Side-chain swaps in a nanobody against a Myb-like domain-containing protein

The target, a Myb-like domain-containing protein: MADFYVDSSGFKRYKNSKRLMFNPELFPNHKTKWSKEDEIDLVGYRQTMKWEDIALMLGRTPGVCMEKMRSIKRNGKYNLYLKKFKEI

The starting nanobody, numbered sequentially along its chain: EVQLVESGGGLVQPGGSLTLSCAASGSSFRIYLRAWYRQAPGKKRELVAGISRSGRTYYMDSVKGRFTISRDNAKNSVYLQMNSLRAEDTAVYYCAANVNLGGDPYAYWGQGTLVTVSS

Every structure and binding outcome described here was computed by prediction, and none was measured.

1. The first variant carried S52N in the nanobody's CDR2 loop. The starting design had no reliable placement on the target, so Ser52 had no assignable partners. Predicted affinity was about the same, and the start remained the running best. Exchanging the hydroxyl for a longer amide left the placement unresolved.

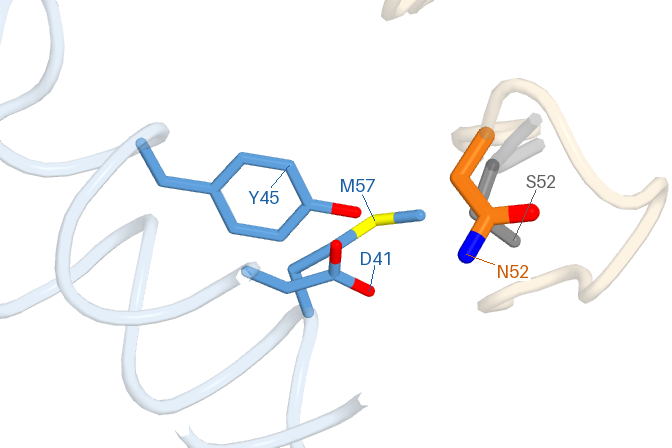
S52N is shown with the old side chain in gray, the new one in orange, and target residues Asp41, Tyr45 and Met57 in blue. Here and below, any dashes link polar atoms that lie close in one sampled model; only those that persist from model to model count as bonds in the text.

2. S54D in CDR2 was paired with N100P in CDR3, both at positions without known partners. The variant scored below the start and was dropped. It added a negative charge and a backbone-stiffening proline, but with no dependable complex, neither could be blamed.

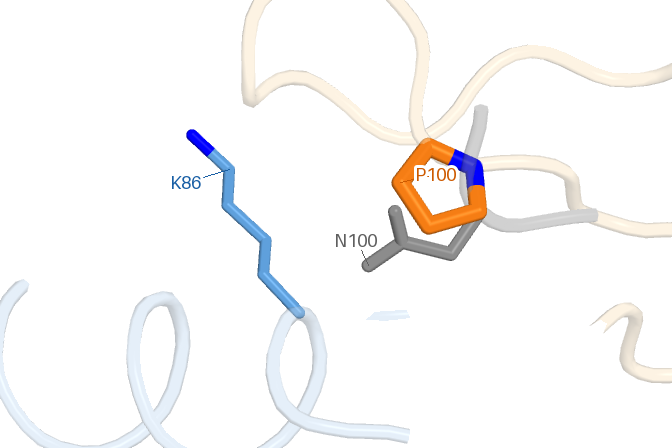
N100P is shown beside target Lys86.

3. Y32W, R53Q and N98G changed one residue in each of CDR1, CDR2 and CDR3, again with the original contacts unknown. This variant came out behind in the prediction. A larger ring, a lost charge and a more flexible backbone produced no settled interface that could explain why.

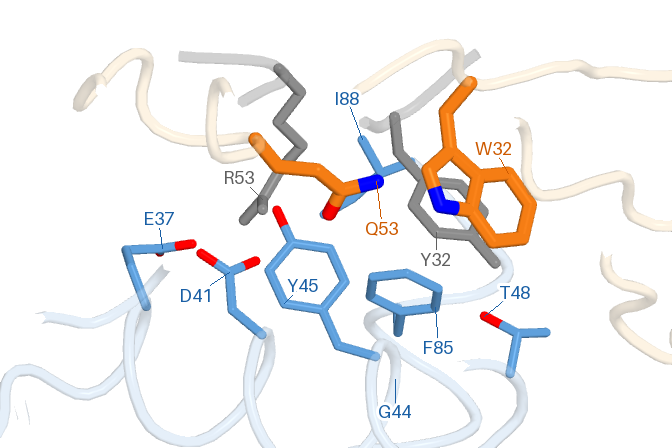
R53Q and Y32W are shown with target Glu37, Asp41, Gly44, Tyr45, Thr48, Phe85 and Ile88.

4. G103Y put an aromatic ring on a CDR3 glycine that had no established contacts. The variant scored about level with the start and was not kept. The extra bulk did not define a binding position.

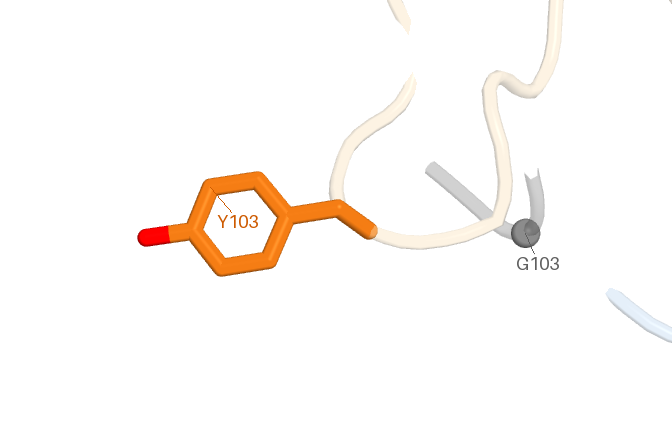
G103Y is shown with the old binder laid onto the new pose and no target residue near enough to draw.

5. L33I in CDR1 accompanied G50F and I51Y in CDR2, where partners were likewise undefined. Predicted affinity was lower, so the start remained the running best. The placement stayed uncertain; two adjacent new rings may have crowded CDR2, but no contacts showed this.

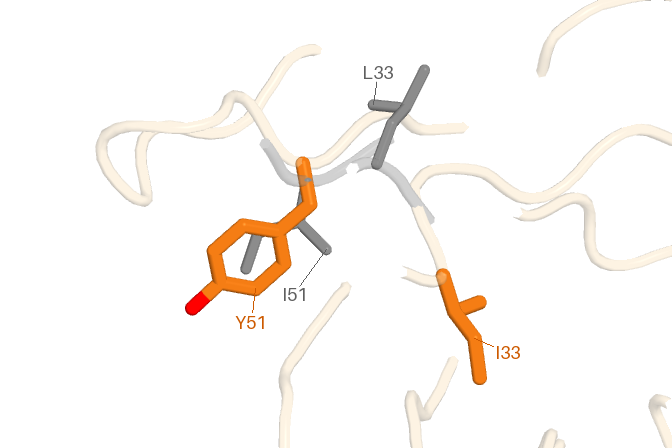
L33I and I51Y are shown with the old binder laid onto the new pose and no target residue in range.

6. N100I replaced a polar CDR3 asparagine, which had no assignable partner, with a branched hydrocarbon. The variant scored far above the start and became the running best. The nanobody now had a definite placement, with Ile100 resting against target Phe85 and Lys86. A nonpolar side chain probably suited the phenyl ring and the lysine's carbon stem, giving the loop an anchor.

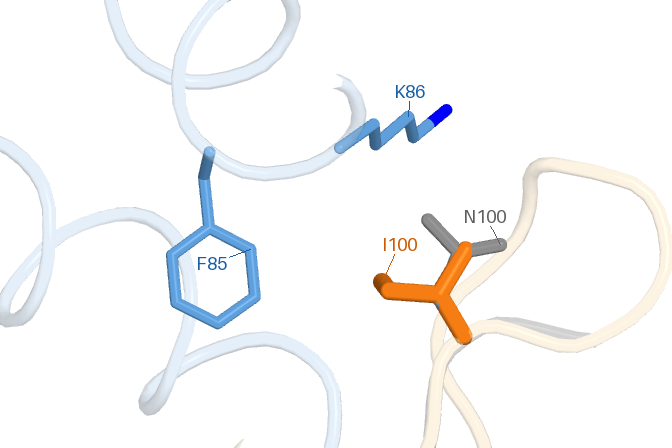
N100I is shown with target Phe85 and Lys86.

7. Y32L, S52Y and P105Q came next. Tyr32 had lain against target Tyr45 and Phe85 and hydrogen-bonded to Thr48. Ser52 had grazed target Tyr45 and Met57, while Pro105 in CDR3 had met target Gln47 and Lys86. The variant was far inferior by the score. It lost its reliable placement, plausibly through removal of the tyrosine or proline ring, although crowding at position 52 could also have contributed.

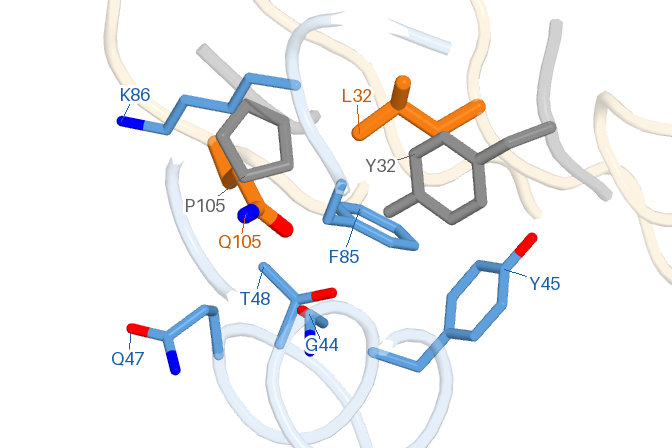
P105Q and Y32L are shown with target Gly44, Tyr45, Gln47, Thr48, Phe85 and Lys86.

8. This variant combined R53F, I100Y and D104E. Arg53 had formed a salt bridge with target Asp41 and leaned on Ile88, hydrogen-bonding to its backbone. In CDR3, Ile100 had covered target Phe85 and Lys86, and Asp104 had paired with that lysine's charge. Predicted affinity was far lower. No trustworthy complex remained. Since D104E preserved the charge, the two aromatic swaps were the likelier causes.

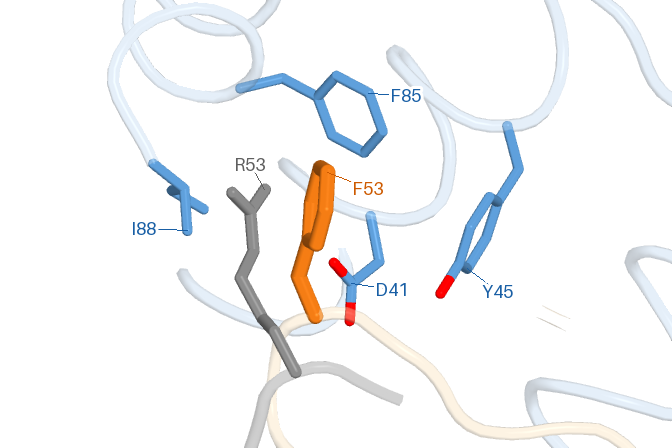
R53F is shown with target Asp41, Tyr45, Phe85 and Ile88.

9. L33I, I100D and D104S altered the leucine lying on target Met49 and Met57, along with the same two CDR3 residues at target Lys86. The variant came out far behind in the prediction. Ile33 made no lasting contact, and Asp100 and Ser104 only brushed Lys86, although the binder's Gly103 backbone gained a hydrogen bond to it. That bond apparently could not make up for the lost nonpolar contacts and salt bridge.

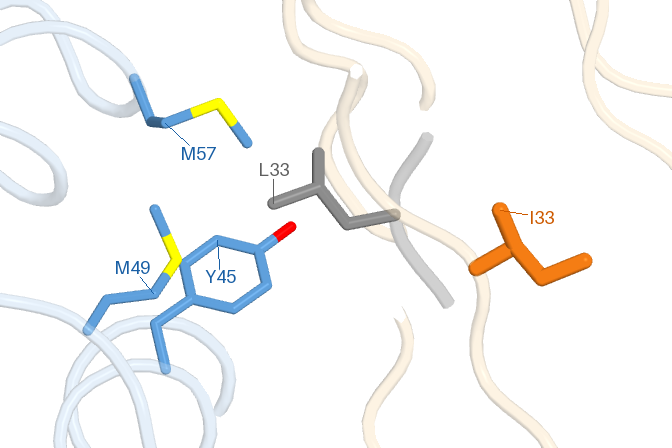
L33I is shown with target Tyr45, Met49 and Met57.

10. Y58F was tried with I100D and D104S. Tyr58 in CDR2 had rested on target Leu56 and Met57, while Ile100 and Asp104 had both engaged target Lys86. The variant scored far below the running best. It could not be placed with confidence. The CDR3 swaps shared with variant 9 were the natural suspects, leaving the value of Tyr58's hydroxyl unknown.

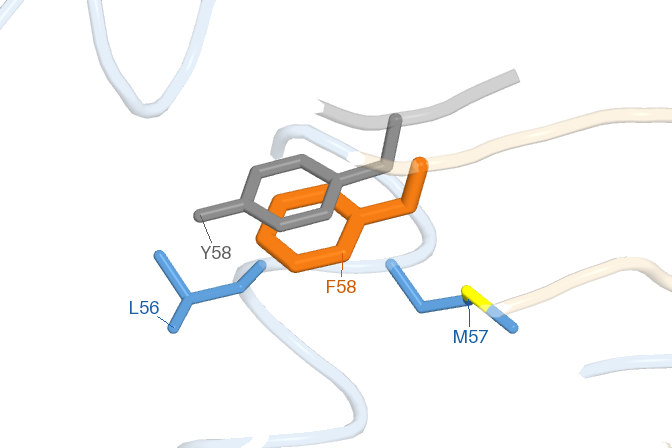
Y58F is shown with target Leu56 and Met57.

11. Y58W alone enlarged the ring lying on target Leu56 and Met57. It was inferior by the score, so the running best still carried only N100I. Trp58 kept both partners and hydrogen-bonded to the Leu56 backbone, while the binder's Leu47 gained contact with target Met57. These added contacts did not explain the decline.

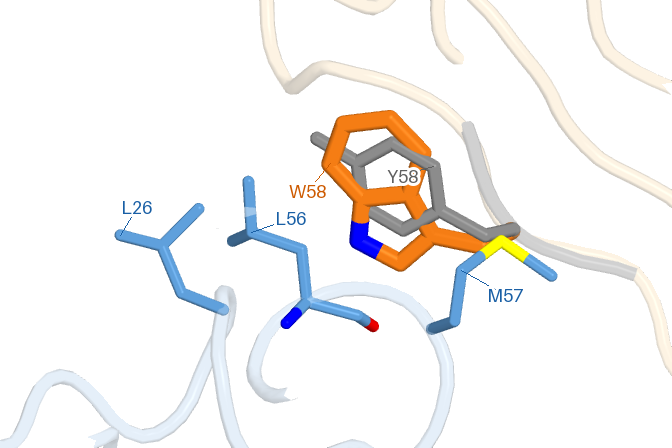
Y58W is shown with target Leu26, Leu56 and Met57.

12. I51L and S52N changed neighboring CDR2 residues. Both had skimmed target Met57, and Ser52 had also skimmed target Tyr45. Predicted affinity was higher, and both swaps joined the running best. Leu51 remained marginal, whereas Asn52 hydrogen-bonded to Tyr45. The amide's longer reach was a plausible cause, though the swaps were not separated here. S52N may have made no difference in variant 1 because no settled interface yet positioned it.

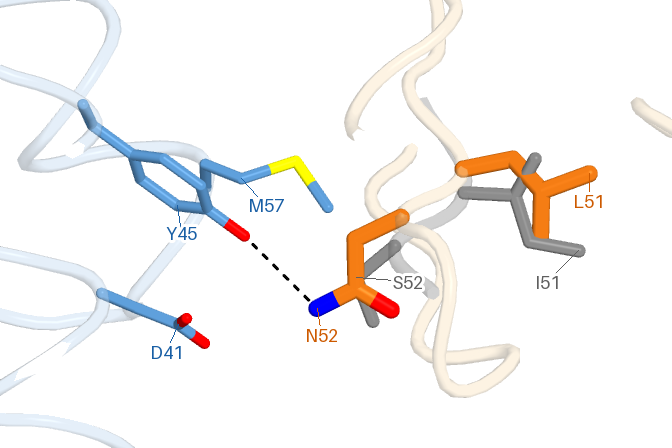
S52N and I51L are shown with target Asp41, Tyr45 and Met57.

13. L33I was tested alone, moving the branch point of the side chain that touched target Met49 and Met57. The prediction was essentially a tie, and Leu33 stayed. Ile33 kept target Met57 and traded Met49 for Tyr45, suggesting that one nonpolar contact could stand in for another.

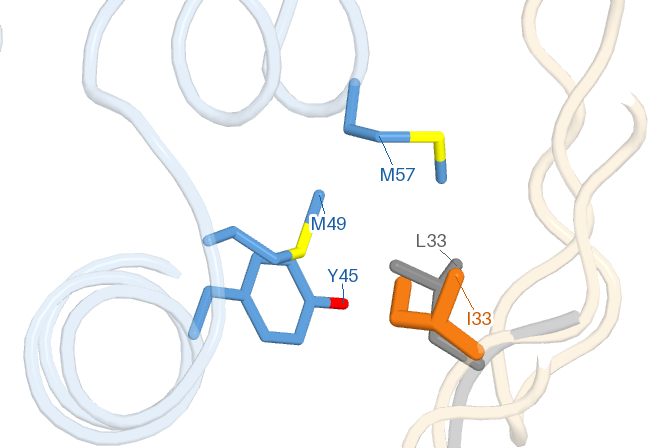
L33I is shown among target Tyr45, Met49 and Met57.

14. Y32D put a short acid in place of the ring that met target Tyr45 and Phe85 and hydrogen-bonded to Thr48. The variant scored below the running best. Asp32 still touched Phe85 but lost the other interactions and sat near target Asp41. Reduced packing and repulsion between the acids probably outweighed a new contact between binder Asn98 and target Met49.

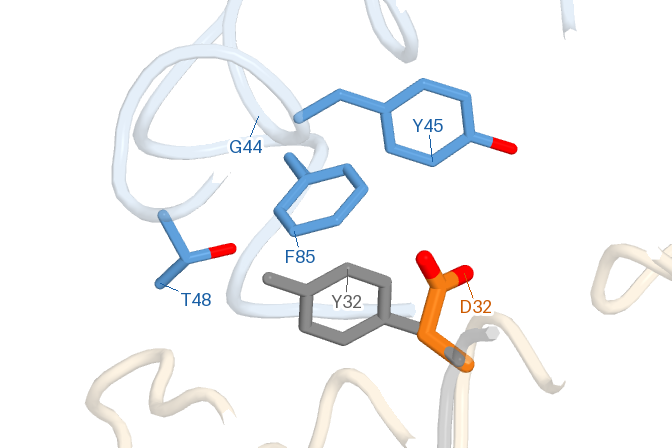
Y32D is shown with target Gly44, Tyr45, Thr48 and Phe85.

15. R30A was combined with L33I in CDR1. Arg30 had hydrogen-bonded to the target backbone at Lys86 and Ile88, and Leu33 had lain on target Met49 and Met57. Predicted affinity was far lower. Neither new residue held a contact, and the nanobody shifted. Its Tyr32, Arg53 and Ile100 lost interactions with target Thr48, Ile88 and Phe85, respectively, while its Leu47 reached target Met57. Because L33I alone had been neutral, losing the arginine's tether was the likely cause.

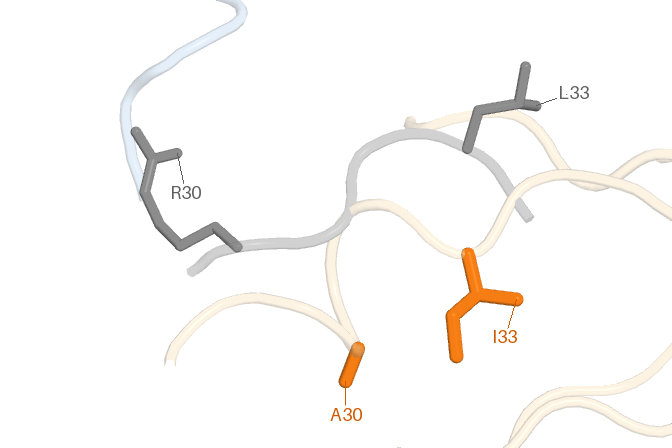
R30A and L33I are shown with the old binder laid onto the new pose and no target residue close enough to appear.

16. N98F, D104E and Y106R all fell in CDR3. Asn98 had hydrogen-bonded to target Thr48, Tyr106 had grazed that threonine, and Asp104 had formed a salt bridge with target Lys86. The variant came out ahead in the prediction and became the running best. Phe98 lay against target Thr48 and Met49, Glu104 kept the bridge, and Arg106 made only glancing contact with Thr48. The new nonpolar packing may have helped, but no swap was isolated.

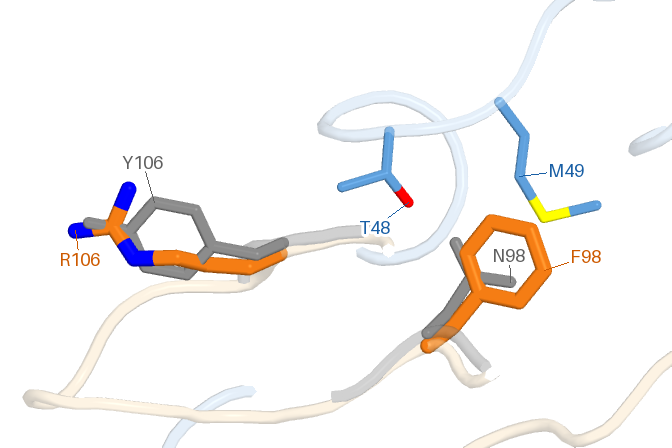
N98F and Y106R are shown with target Thr48 and Met49.

17. G50N added a side chain to a CDR2 glycine that had just reached target Met57. The variant was far inferior by the score and was discarded. Its placement became uncertain. Position 50 may have lacked room for a side chain, which would also fit variant 5, where G50F was among the swaps.

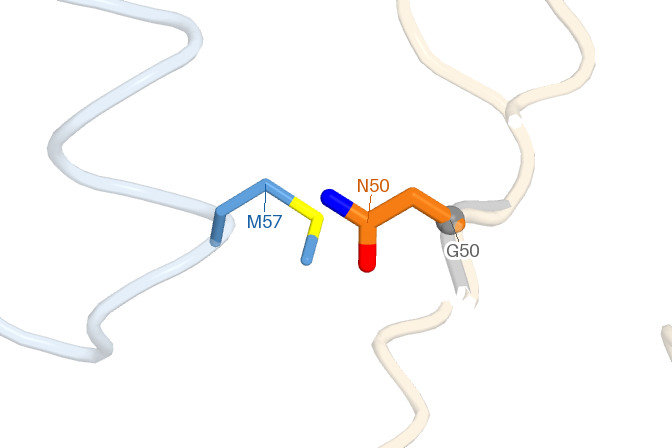
G50N is shown near target Met57, with the variant laid onto the earlier design's pose.

The overall best was variant 16, carrying I51L, S52N, N98F, N100I, D104E and Y106R. It had a confidently modelled interface and a predicted affinity far higher than the start's.

Its sequence: EVQLVESGGGLVQPGGSLTLSCAASGSSFRIYLRAWYRQAPGKKRELVAGLNRSGRTYYMDSVKGRFTISRDNAKNSVYLQMNSLRAEDTAVYYCAAFVILGGEPRAYWGQGTLVTVSS

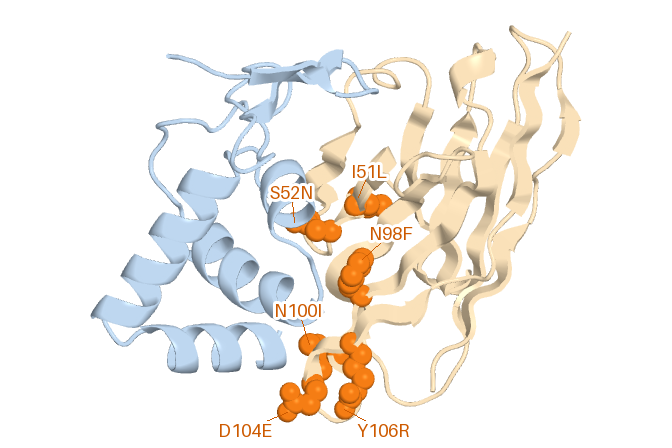
The whole final complex is shown with the target in pale blue, the binder in pale orange, and side chains that differ from the start as orange spheres.

Against this target, the predictions favored nonpolar contact at two patches. Around target Phe85 and Lys86, they favored a branched hydrocarbon at binder position 100, the clearest single gain, together with the rings of Tyr32 and Pro105. Across target Thr48, Met49, Leu56 and Met57, the preferred binder offered aromatic Phe98 and Tyr58 and an aliphatic residue at position 33, where leucine and isoleucine scored alike.

Polar groups completed the favored interface. The binder's Arg30 and Arg53 hydrogen-bonded to the target's C-terminal backbone, its Asn52 to target Tyr45, and its Tyr32 to target Thr48, while either acid at position 104 paired with target Lys86. Binder Tyr37, Ser54 and Arg56 met target Asp53, Glu37 and Asp38, respectively, though none was tested alone.

The predictions argued against an acid at binder position 32, tryptophan at 58 and asparagine in place of Gly50. Less directly, since the evidence came from combined swaps, they also argued against removing Arg30 or Arg53, or placing an acid at 100 while taking away the one at 104.